Designing a minibinder against a SocA-like Panacea domain protein

The target is the antitoxin SocA-like Panacea domain-containing protein from Sphaerotilaceae.

Target sequence: MSYSPSLVANAFVYRGQQAGRKFVHMEVQKLVFFIHAWTLTLLGQSVVSERPEAWEYGPLFSSLYYRLKEFEAKPVDMLPEFHPETCEFVPLIPSRQDKRFWFYVDQILDRYGKLSRYQLSALAHPPGGPWEETRNAKVVVMRDEVIRRHYAKKVSHAPTG

Starting binder, an 88-residue minibinder: DDDDDDDDDDSEAEVEGLLFPLFIIPEENREEVAELVKKLIEILRKFDPDEKKRAAEVIRRFMKVVDNADNSESMKKVLKELLEEAEK

Co-folded model of the target and the binder:
């Protein structure tokens, strides 16, 4: 059960609209990256169907970048997606019957949804993390193994005390 | 018979739903972590033997994540305690 970056982005935008919270392009990119990294690491398979790329200013999904760039610095709205039954491009979200997916969306929003875009960026490509490792290897795609290894280390720093 | 109609996903999903946030909560939120651990122990104590077996499988999967880490002593201890409870 995995969804395109655009559908996952729509899920975050949808939840934001319900909560009166607006996200700009790079905030959405980081939220999609975080749900990708944590579900990949903790569940063994990501809920996002594509791999992120290590661009100059942090991880992002290239397919999503080209869809969201027209918003520039303005809040993102839901993206039209192809509906196979109607053959139209309409705003879609993952089925609300997929309760596990929406639970993970809500967990990510609980942790990251109130952070500034500056804070999100800093958390998405910390020194010594998977973004830096990918950049140093001179490759673009952030491989599952690289992300999983680094995010497993984040899991290992248990609550102090 | 109809004992096989128990939804395996219900007990596994419930445990997974509490373990997932346990791993992503920032260090500074220790009270929140402690509350989740208490809740997990309480739920595990109420599970029947089949539910406990499935819960143990989920806990072991999360323990494998921690095994890949360099410095994981506290989380390994928490997961071991939860596993022991599920194996009673």
């Amino acid at each position: 059960m995995s969804y395109s970056p655009s559908l996952v982005a729509n899920a975050f935008v949808y939840r934001g609209q319900q909560a009166g919270r607006k996200f700009v392009h790079m905030e959405v990119q980081k939220l999609v990256f975080f749900i990708h990294a944590w579900t990949l690491t903790l569940l063994g398979q990501s809920v996002v169907s594509e791999r992120p790329e290590a661009w100059e200013y942090g991880p992002l999904f290239s397919s999503l970048y080209y869809r969201l760039k027209e918003f520039e610095a303005k809040p993102v709205d839901m993206l039209p997606e192809f509906h196979p039954e109607t053959c139209e491009f309409v705003p879609l979200i993952p089925s609300r019957q997929d309760k596990r997916f929406w639970f993970y969306v809500d967990q990510i929003l609980d942790r990251y949804g109130k952070l500034s875009r500056y804070q999100l960026s800093a958390l998405a490509h910390p020194p010594g993390g998977p973004w830096e490792e990918t950049r140093n290897a001179k490759v673009v795609v952030m491989r599952d193994e690289v992300i999983r290894r680094h995010y497993a280390k984040k899991v290992s720093h248990a609550p102090t005390g | 018979d109809d004992d096989d109609d128990d939804d395996d996903d219900d007990s596994e999903a419930e445990v997974e739903g509490l373990l997932f946030p346990l791993f992503i909560i920032p260090e500074e939120n220790r009270e929140e972590v402690a509350e989740l651990v208490k809740k997990l122990i309480e739920i595990l104590r109420k599970f029947d033997p089949d539910e406990k077996k499935r819960a143990a499988e989920v806990i072991r999967r999360f323990m494998k994540v921690v095994d890949n880490a360099d410095n994981s002593e506290s989380m390994k201890k928490v997961l071991k305690e939860l596993l022991e409870e599920a194996e009673k």

All structures and binding effects described here are predicted by computer, and none is measured in a laboratory.

Mutant 1. Problem: Tighter or looser binding after E27I in the starting binder? Solution: Looser, by prediction. The binder's Glu27 sits in a loop against the target's His157, and isoleucine rests on the same residue, so the contacts do not explain the loss. An acidic side chain may simply suit this histidine better. The starting binder remains the working design.

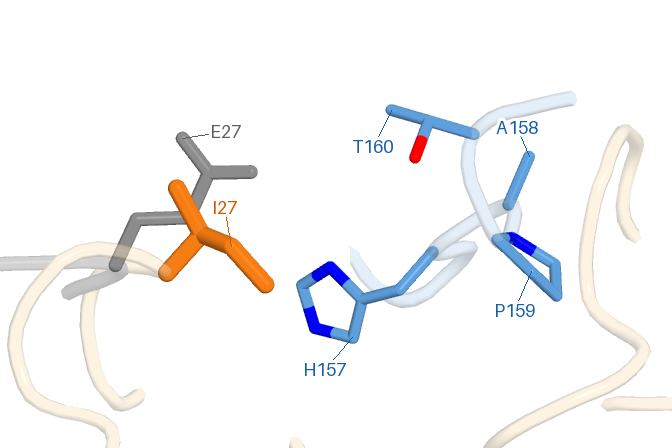
E27I near the target's His157, Ala158, Pro159 and Thr160, with the old side chain in gray, the new one in orange and target residues in blue. Each close-up shows one of several predicted models, with close polar atoms joined by dashes; the text counts only contacts that most of the models share.

Mutant 2. Problem: With I24T, is binding to the target tightened or loosened? Solution: Loosened greatly, by the look of the prediction. Ile24, in the binder's first helix, lies against the target's Trp38 and Arg111. With threonine, the binder has no reliably modelled placement on the target. Both side chains are branched, but threonine is smaller and polar, which suggests that this spot needs hydrophobic bulk. The mutation is dropped.

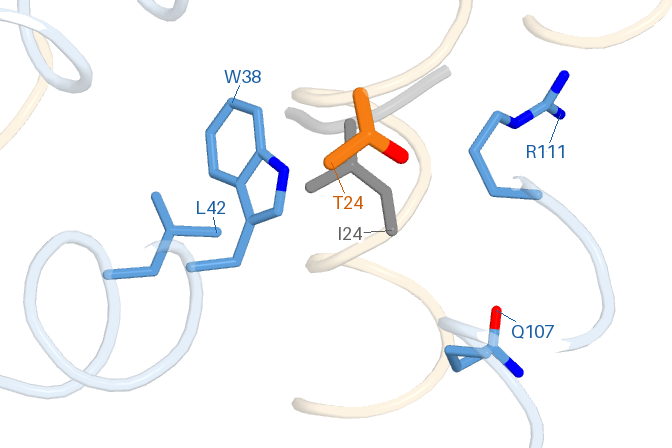
I24T with the target's Trp38, Leu42, Gln107 and Arg111.

Mutant 3. Problem: How does the mutant carrying F23V and I24E stack up against the working design on binding? Solution: Far behind it, as predicted. In the binder's first helix, Phe23 covers the target's Leu42 and Val155, while Ile24 meets Trp38 and Arg111. The mutant's docking is too uncertain to give new contacts. Shrinking one hydrophobic side chain and charging the next probably undermines this nonpolar patch, though the pair cannot show each mutation's share. Neither is kept.

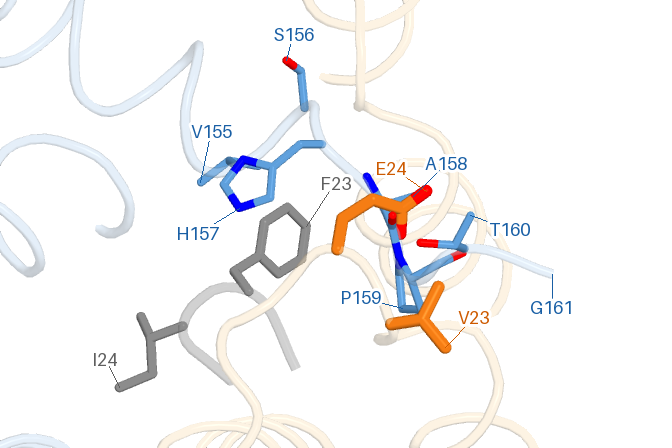
F23V and I24E, with the mutant laid onto the earlier design's pose, shown with target residues Val155 through Gly161.

Mutant 4. Problem: Would V65T with N68R leave the binder binding the target any differently from the working design? Solution: Yes, it is expected to bind much more weakly. Both sites are in the binder's third helix, where Val65 touches the target's Leu42 and Ala152 and Asn68 has no lasting contact. No dependable complex emerges for the mutant. Threonine puts a hydroxyl into a nonpolar contact, a plausible cause, but the arginine could also contribute. Both are discarded.

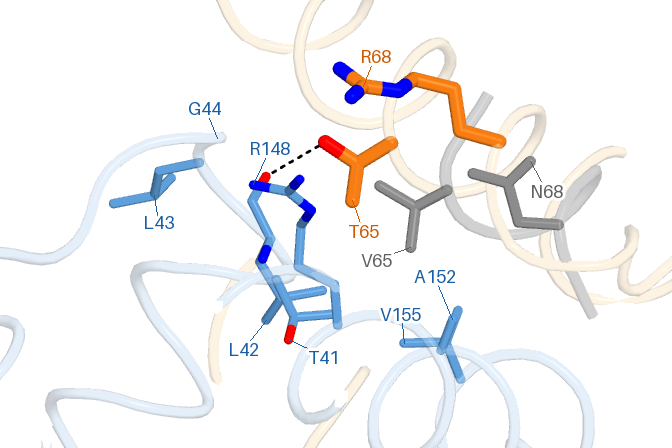
V65T and N68R with target residues including Thr41, Leu42, Ala152 and Val155.

Mutant 5. Problem: Classify the R30T mutant as affinity-enhancing, affinity-reducing or neutral toward the target. Solution: Predicted to be neutral. Arg30, in the binder's second helix, hydrogen-bonds to the target's Thr160, whereas the shorter threonine only grazes Pro159. The binder's Ser72 also loses touch with the target's Ser156. These contacts with the target's tail seem to be worth little, perhaps because water serves such polar groups equally well. The working design is unchanged.

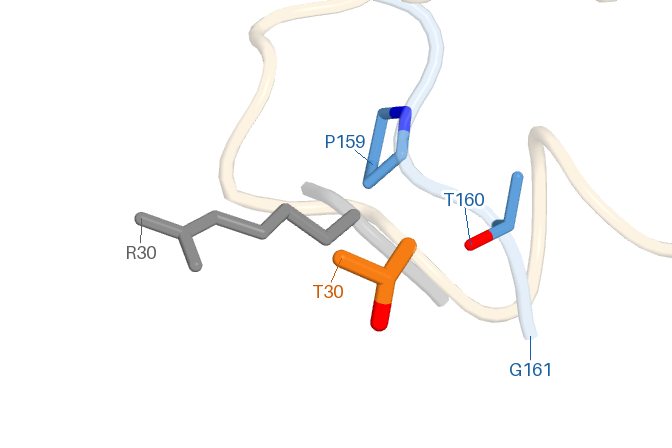
R30T with the target's Pro159, Thr160 and Gly161.

Mutant 6. Problem: Tighter or looser binding after I24E alone? Solution: Much looser, in the prediction. The binder's Ile24 contacts the target's Trp38 and Arg111, and with glutamate there the complex cannot be modelled with confidence. A negative charge might seem a good partner for the arginine, but the threonine and glutamate results together suggest that nonpolar packing matters more. This mutation alone is enough to account for mutant 3, leaving the effect of F23V unknown. Ile24 stays.

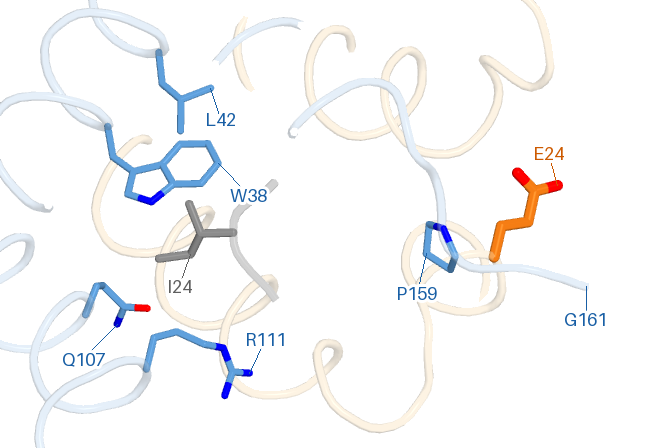
I24E, with the mutant laid onto the earlier design's pose, shown with target residues including Trp38, Leu42, Gln107 and Arg111.

Mutant 7. Problem: With P21K, is binding to the target tightened or loosened? Solution: Tightened greatly, according to the prediction. Proline and lysine at this position in the binder's first helix both lean on the target's Gln107, and the binder's Ala13 now reaches the target's Arg100. That small change hardly explains so large a gain. Removing proline, which cannot donate a backbone hydrogen bond, may let the helix settle, and lysine's long, charged side chain may suit the polar surroundings. This mutant becomes the working design.

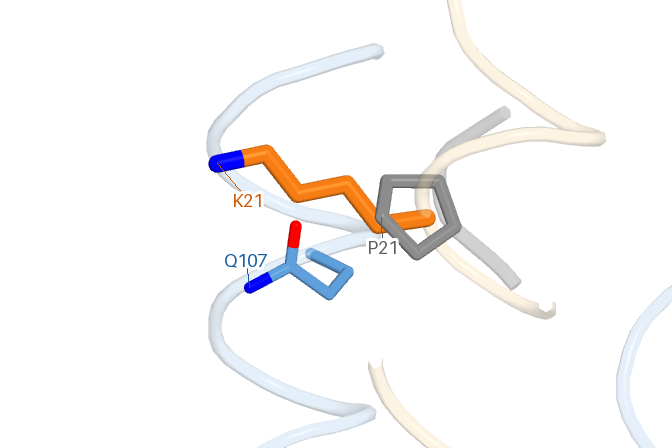
P21K with the target's Gln107.

Mutant 8. Problem: How does the mutant carrying E16D and K21Q stack up against the working design on binding? Solution: Behind it, as computed. In the binder's first helix, Asp16 keeps glutamate's salt bridge to the target's Arg100 and hydrogen bond to Tyr104, but the shorter side chain no longer reaches Leu43. Gln21 meets the target's Gln107 as lysine does, without the charge. A hydrogen bond from the binder's Ile24 backbone to the target's Arg111 also disappears. Either mutation could be responsible, and neither is kept.

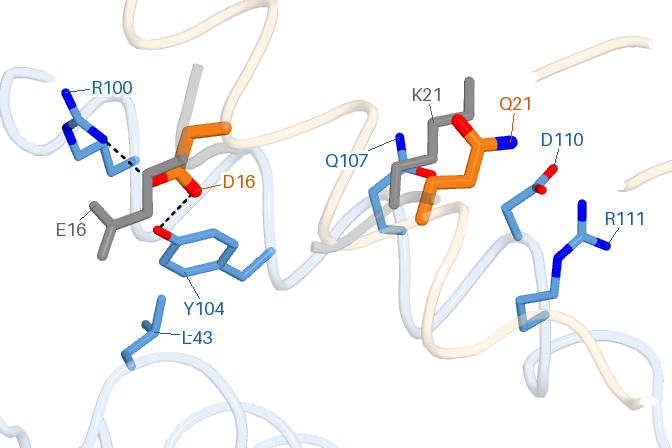
E16D and K21Q with the target's Leu43, Arg100, Tyr104, Gln107, Asp110 and Arg111.

Mutant 9. Problem: Would F62V leave the binder binding the target any differently from the working design? Solution: Yes, far more weakly, the prediction says. Phe62, in the binder's third helix, presses against the target's Leu42, which valine scarcely reaches. Valine is still hydrophobic, so the likely problem is size: losing the ring would leave a gap beside the leucine. Phe62 stays.

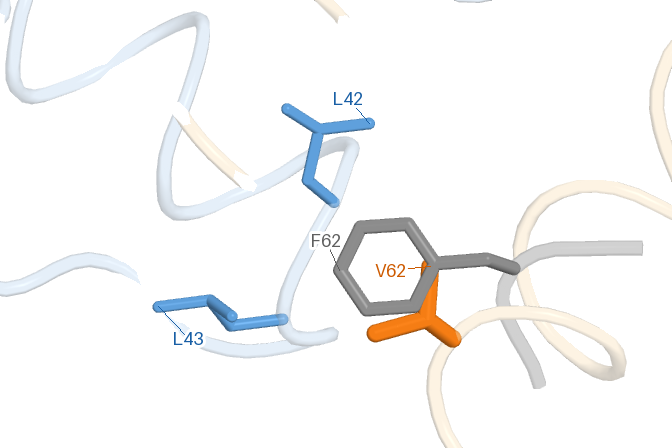
F62V with the target's Leu42 and Leu43.

Mutant 10. Problem: Classify the mutant carrying P26A and E27R as affinity-enhancing, affinity-reducing or neutral. Solution: Affinity-reducing, by prediction. In the binder loop after the first helix, Pro26 rests on the target's Arg111, while alanine merely brushes Val155. Arg27 keeps the contact with the target's His157 and adds Lys154, and the binder's Glu28 gains packing and a salt bridge with the target's Arg111. The new contacts evidently do not compensate. Losing proline's rigidity may cost something, as may replacing an acid with a positive charge beside a lysine. Both mutations are dropped.

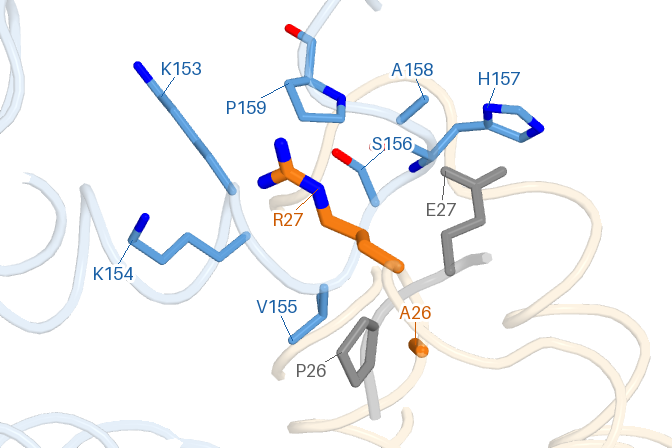
P26A and E27R with target residues Lys153 through Pro159.

Mutant 11. Problem: Tighter or looser binding after I25Q with L36I? Solution: Tighter, as modelled. In the working design, neither the binder's loop residue Ile25 nor Leu36 in its second helix holds a stable contact with the target. Afterward, Gln25 only skims the target's Arg111 and Ile36 remains out of contact. The contacts therefore do not explain the gain, which may arise within the binder and cannot be assigned to either mutation. Both join P21K in the working design.

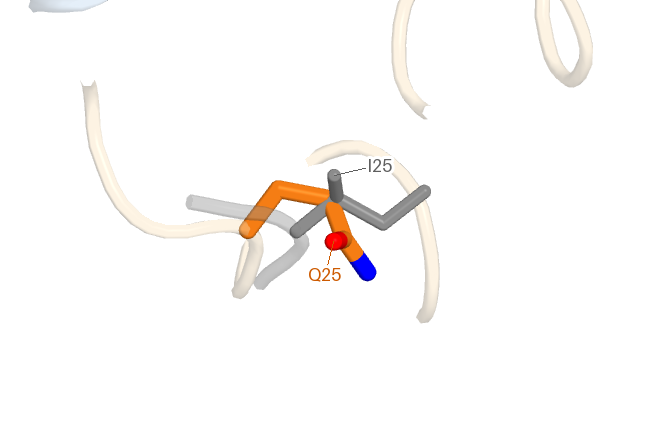
I25Q, with no target residue close enough to be drawn.

Mutant 12. Problem: With K21L and A69K, is binding to the target tightened or loosened? Solution: Loosened sharply, by the look of the prediction. The binder's Leu21 still touches the target's Gln107, but lacks lysine's charge. In a binder loop, Ala69 lightly touches the target's Ala152 and Lys153, whereas Lys69 makes no consistent contact. The binder's Met75 also comes away from the target's Ala158. A lysine near the target's Lys153 may be repelled, or position 21 may need its charge, and this pair cannot separate the two. Neither mutation is kept.

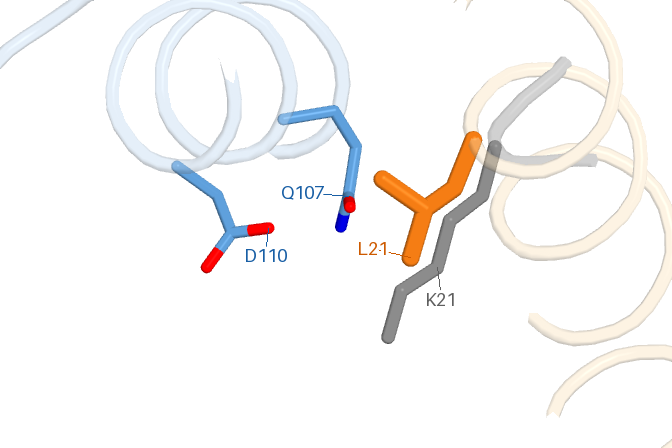
K21L with the target's Gln107 and Asp110.

Mutant 13. Problem: How does the mutant carrying A13E and N68K stack up against the working design on binding? Solution: Roughly level, in the prediction. Neither site, in the binder's first and third helices respectively, has a persistent target contact before or after. The binder's Val33 loses the target's Pro159, and its Ser74 and Met75 lose Ala158, at no evident cost. Position 68 appears to tolerate a positive charge, which points to V65T in mutant 4 without proving it responsible. The working design stands.

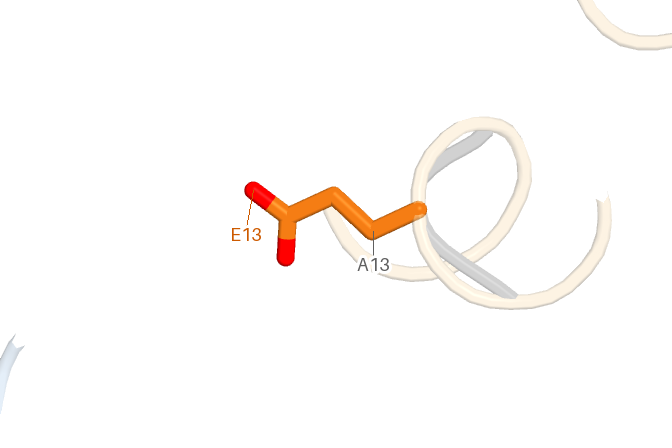
A13E, with no target residue close enough to be drawn.

Mutant 14. Problem: Would A13E with R30A leave the binder binding the target any differently from the working design? Solution: No, essentially no differently, as computed. Unlike the binder's Ala13 in the working design, Glu13 rests against the target's Arg100. The binder's Arg30 only grazes the target's Pro159 and Gly161, and alanine gives that up. The binder's Glu27 and Ser74 also part from the target's His157 and Ala158 respectively. These changes may be minor or may offset one another. Neither mutation is adopted.

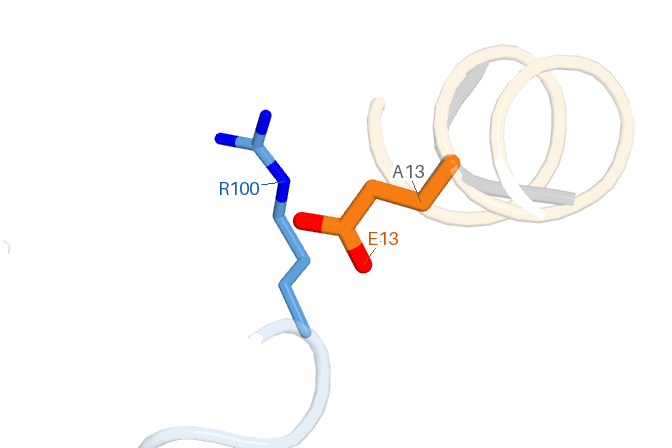
A13E with the target's Arg100.

Mutant 15. Problem: Classify the V65F mutant as affinity-enhancing, affinity-reducing or neutral. Solution: Predicted to be affinity-reducing. Val65, in the binder's third helix, fits against the target's Leu42 and Ala152. Phenylalanine keeps Leu42 and reaches Thr41 and Val155, but loses Ala152. The ring is probably too bulky for the space valine fills, so wider contact does not mean a better fit. Val65 stays.

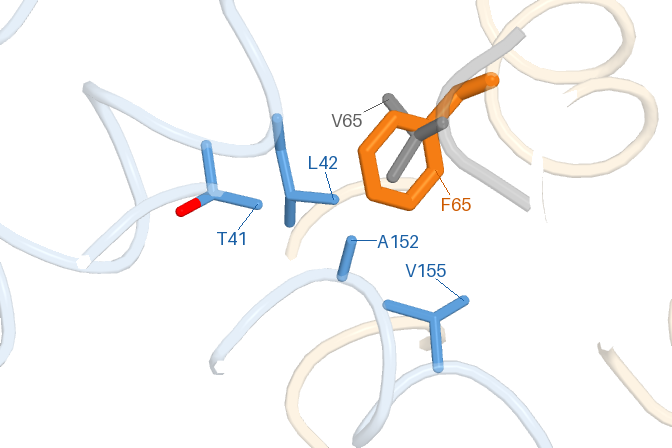
V65F with the target's Thr41, Leu42, Ala152 and Val155.

Mutant 16. Problem: Tighter or looser binding after R30A alone? Solution: Neither, really, by prediction. Alanine removes the faint contact that the binder's Arg30 makes from the second helix with the target's Pro159 and Gly161. As with threonine, the arginine seems dispensable. This also suggests that A13E does little in mutant 14. The working design is unchanged.

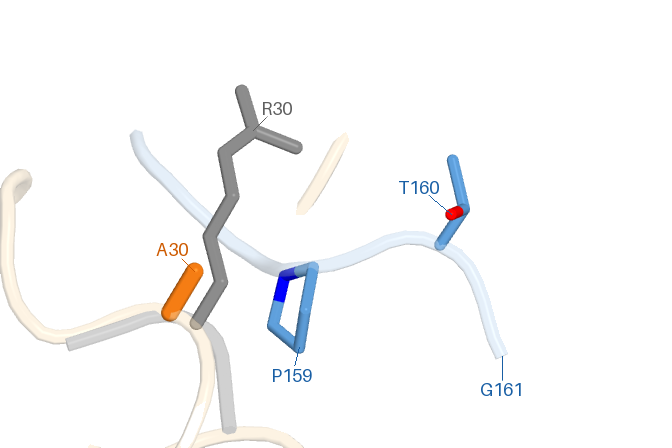
R30A with the target's Pro159, Thr160 and Gly161.

The best design overall is mutant 11, which carries P21K, I25Q and L36I. It has a confidently modelled interface and is predicted to bind far better than the starting binder.

Final sequence: DDDDDDDDDDSEAEVEGLLFKLFIQPEENREEVAEIVKKLIEILRKFDPDEKKRAAEVIRRFMKVVDNADNSESMKKVLKELLEEAEK

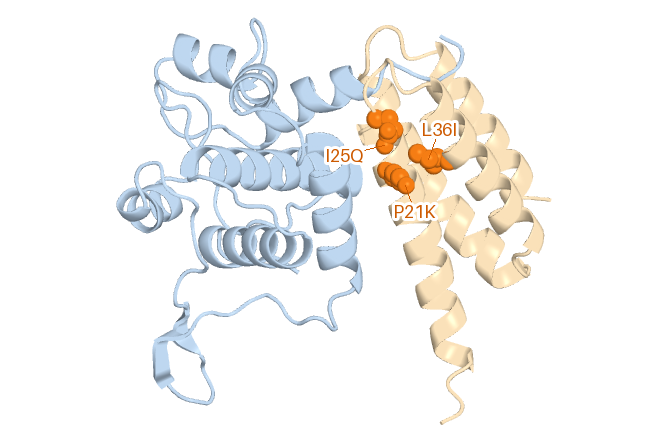
The whole final complex, with the target in pale blue, the binder in pale orange and the side chains that differ from the start as orange spheres.

What does this target want from a binder? The predictions favor well-fitted hydrophobic side chains over its Trp38 and Leu42: isoleucine at binder position 24, a large ring at 62 and a compact valine at 65. The binder's Phe20 and Phe23 also cover this patch, although Phe20 is never varied and Phe23 never alone.

Around that patch, the predictions favor lysine over proline at binder position 21, beside the target's Gln107, and glutamate at 27, beside His157. With less certainty, they support keeping the binder's Glu16 against the target's Leu43, Arg100 and Tyr104, and its Pro26 against Arg111. Gln25 and Ile36 in the binder are favored as a pair, while positions 13, 30 and 68 appear more forgiving.

The predictions argue against polar or charged side chains at binder position 24, a small one at 62 and a bulky one at 65. They also warn against choosing a mutation just because it adds contacts, since fit on the hydrophobic patch appears to matter more.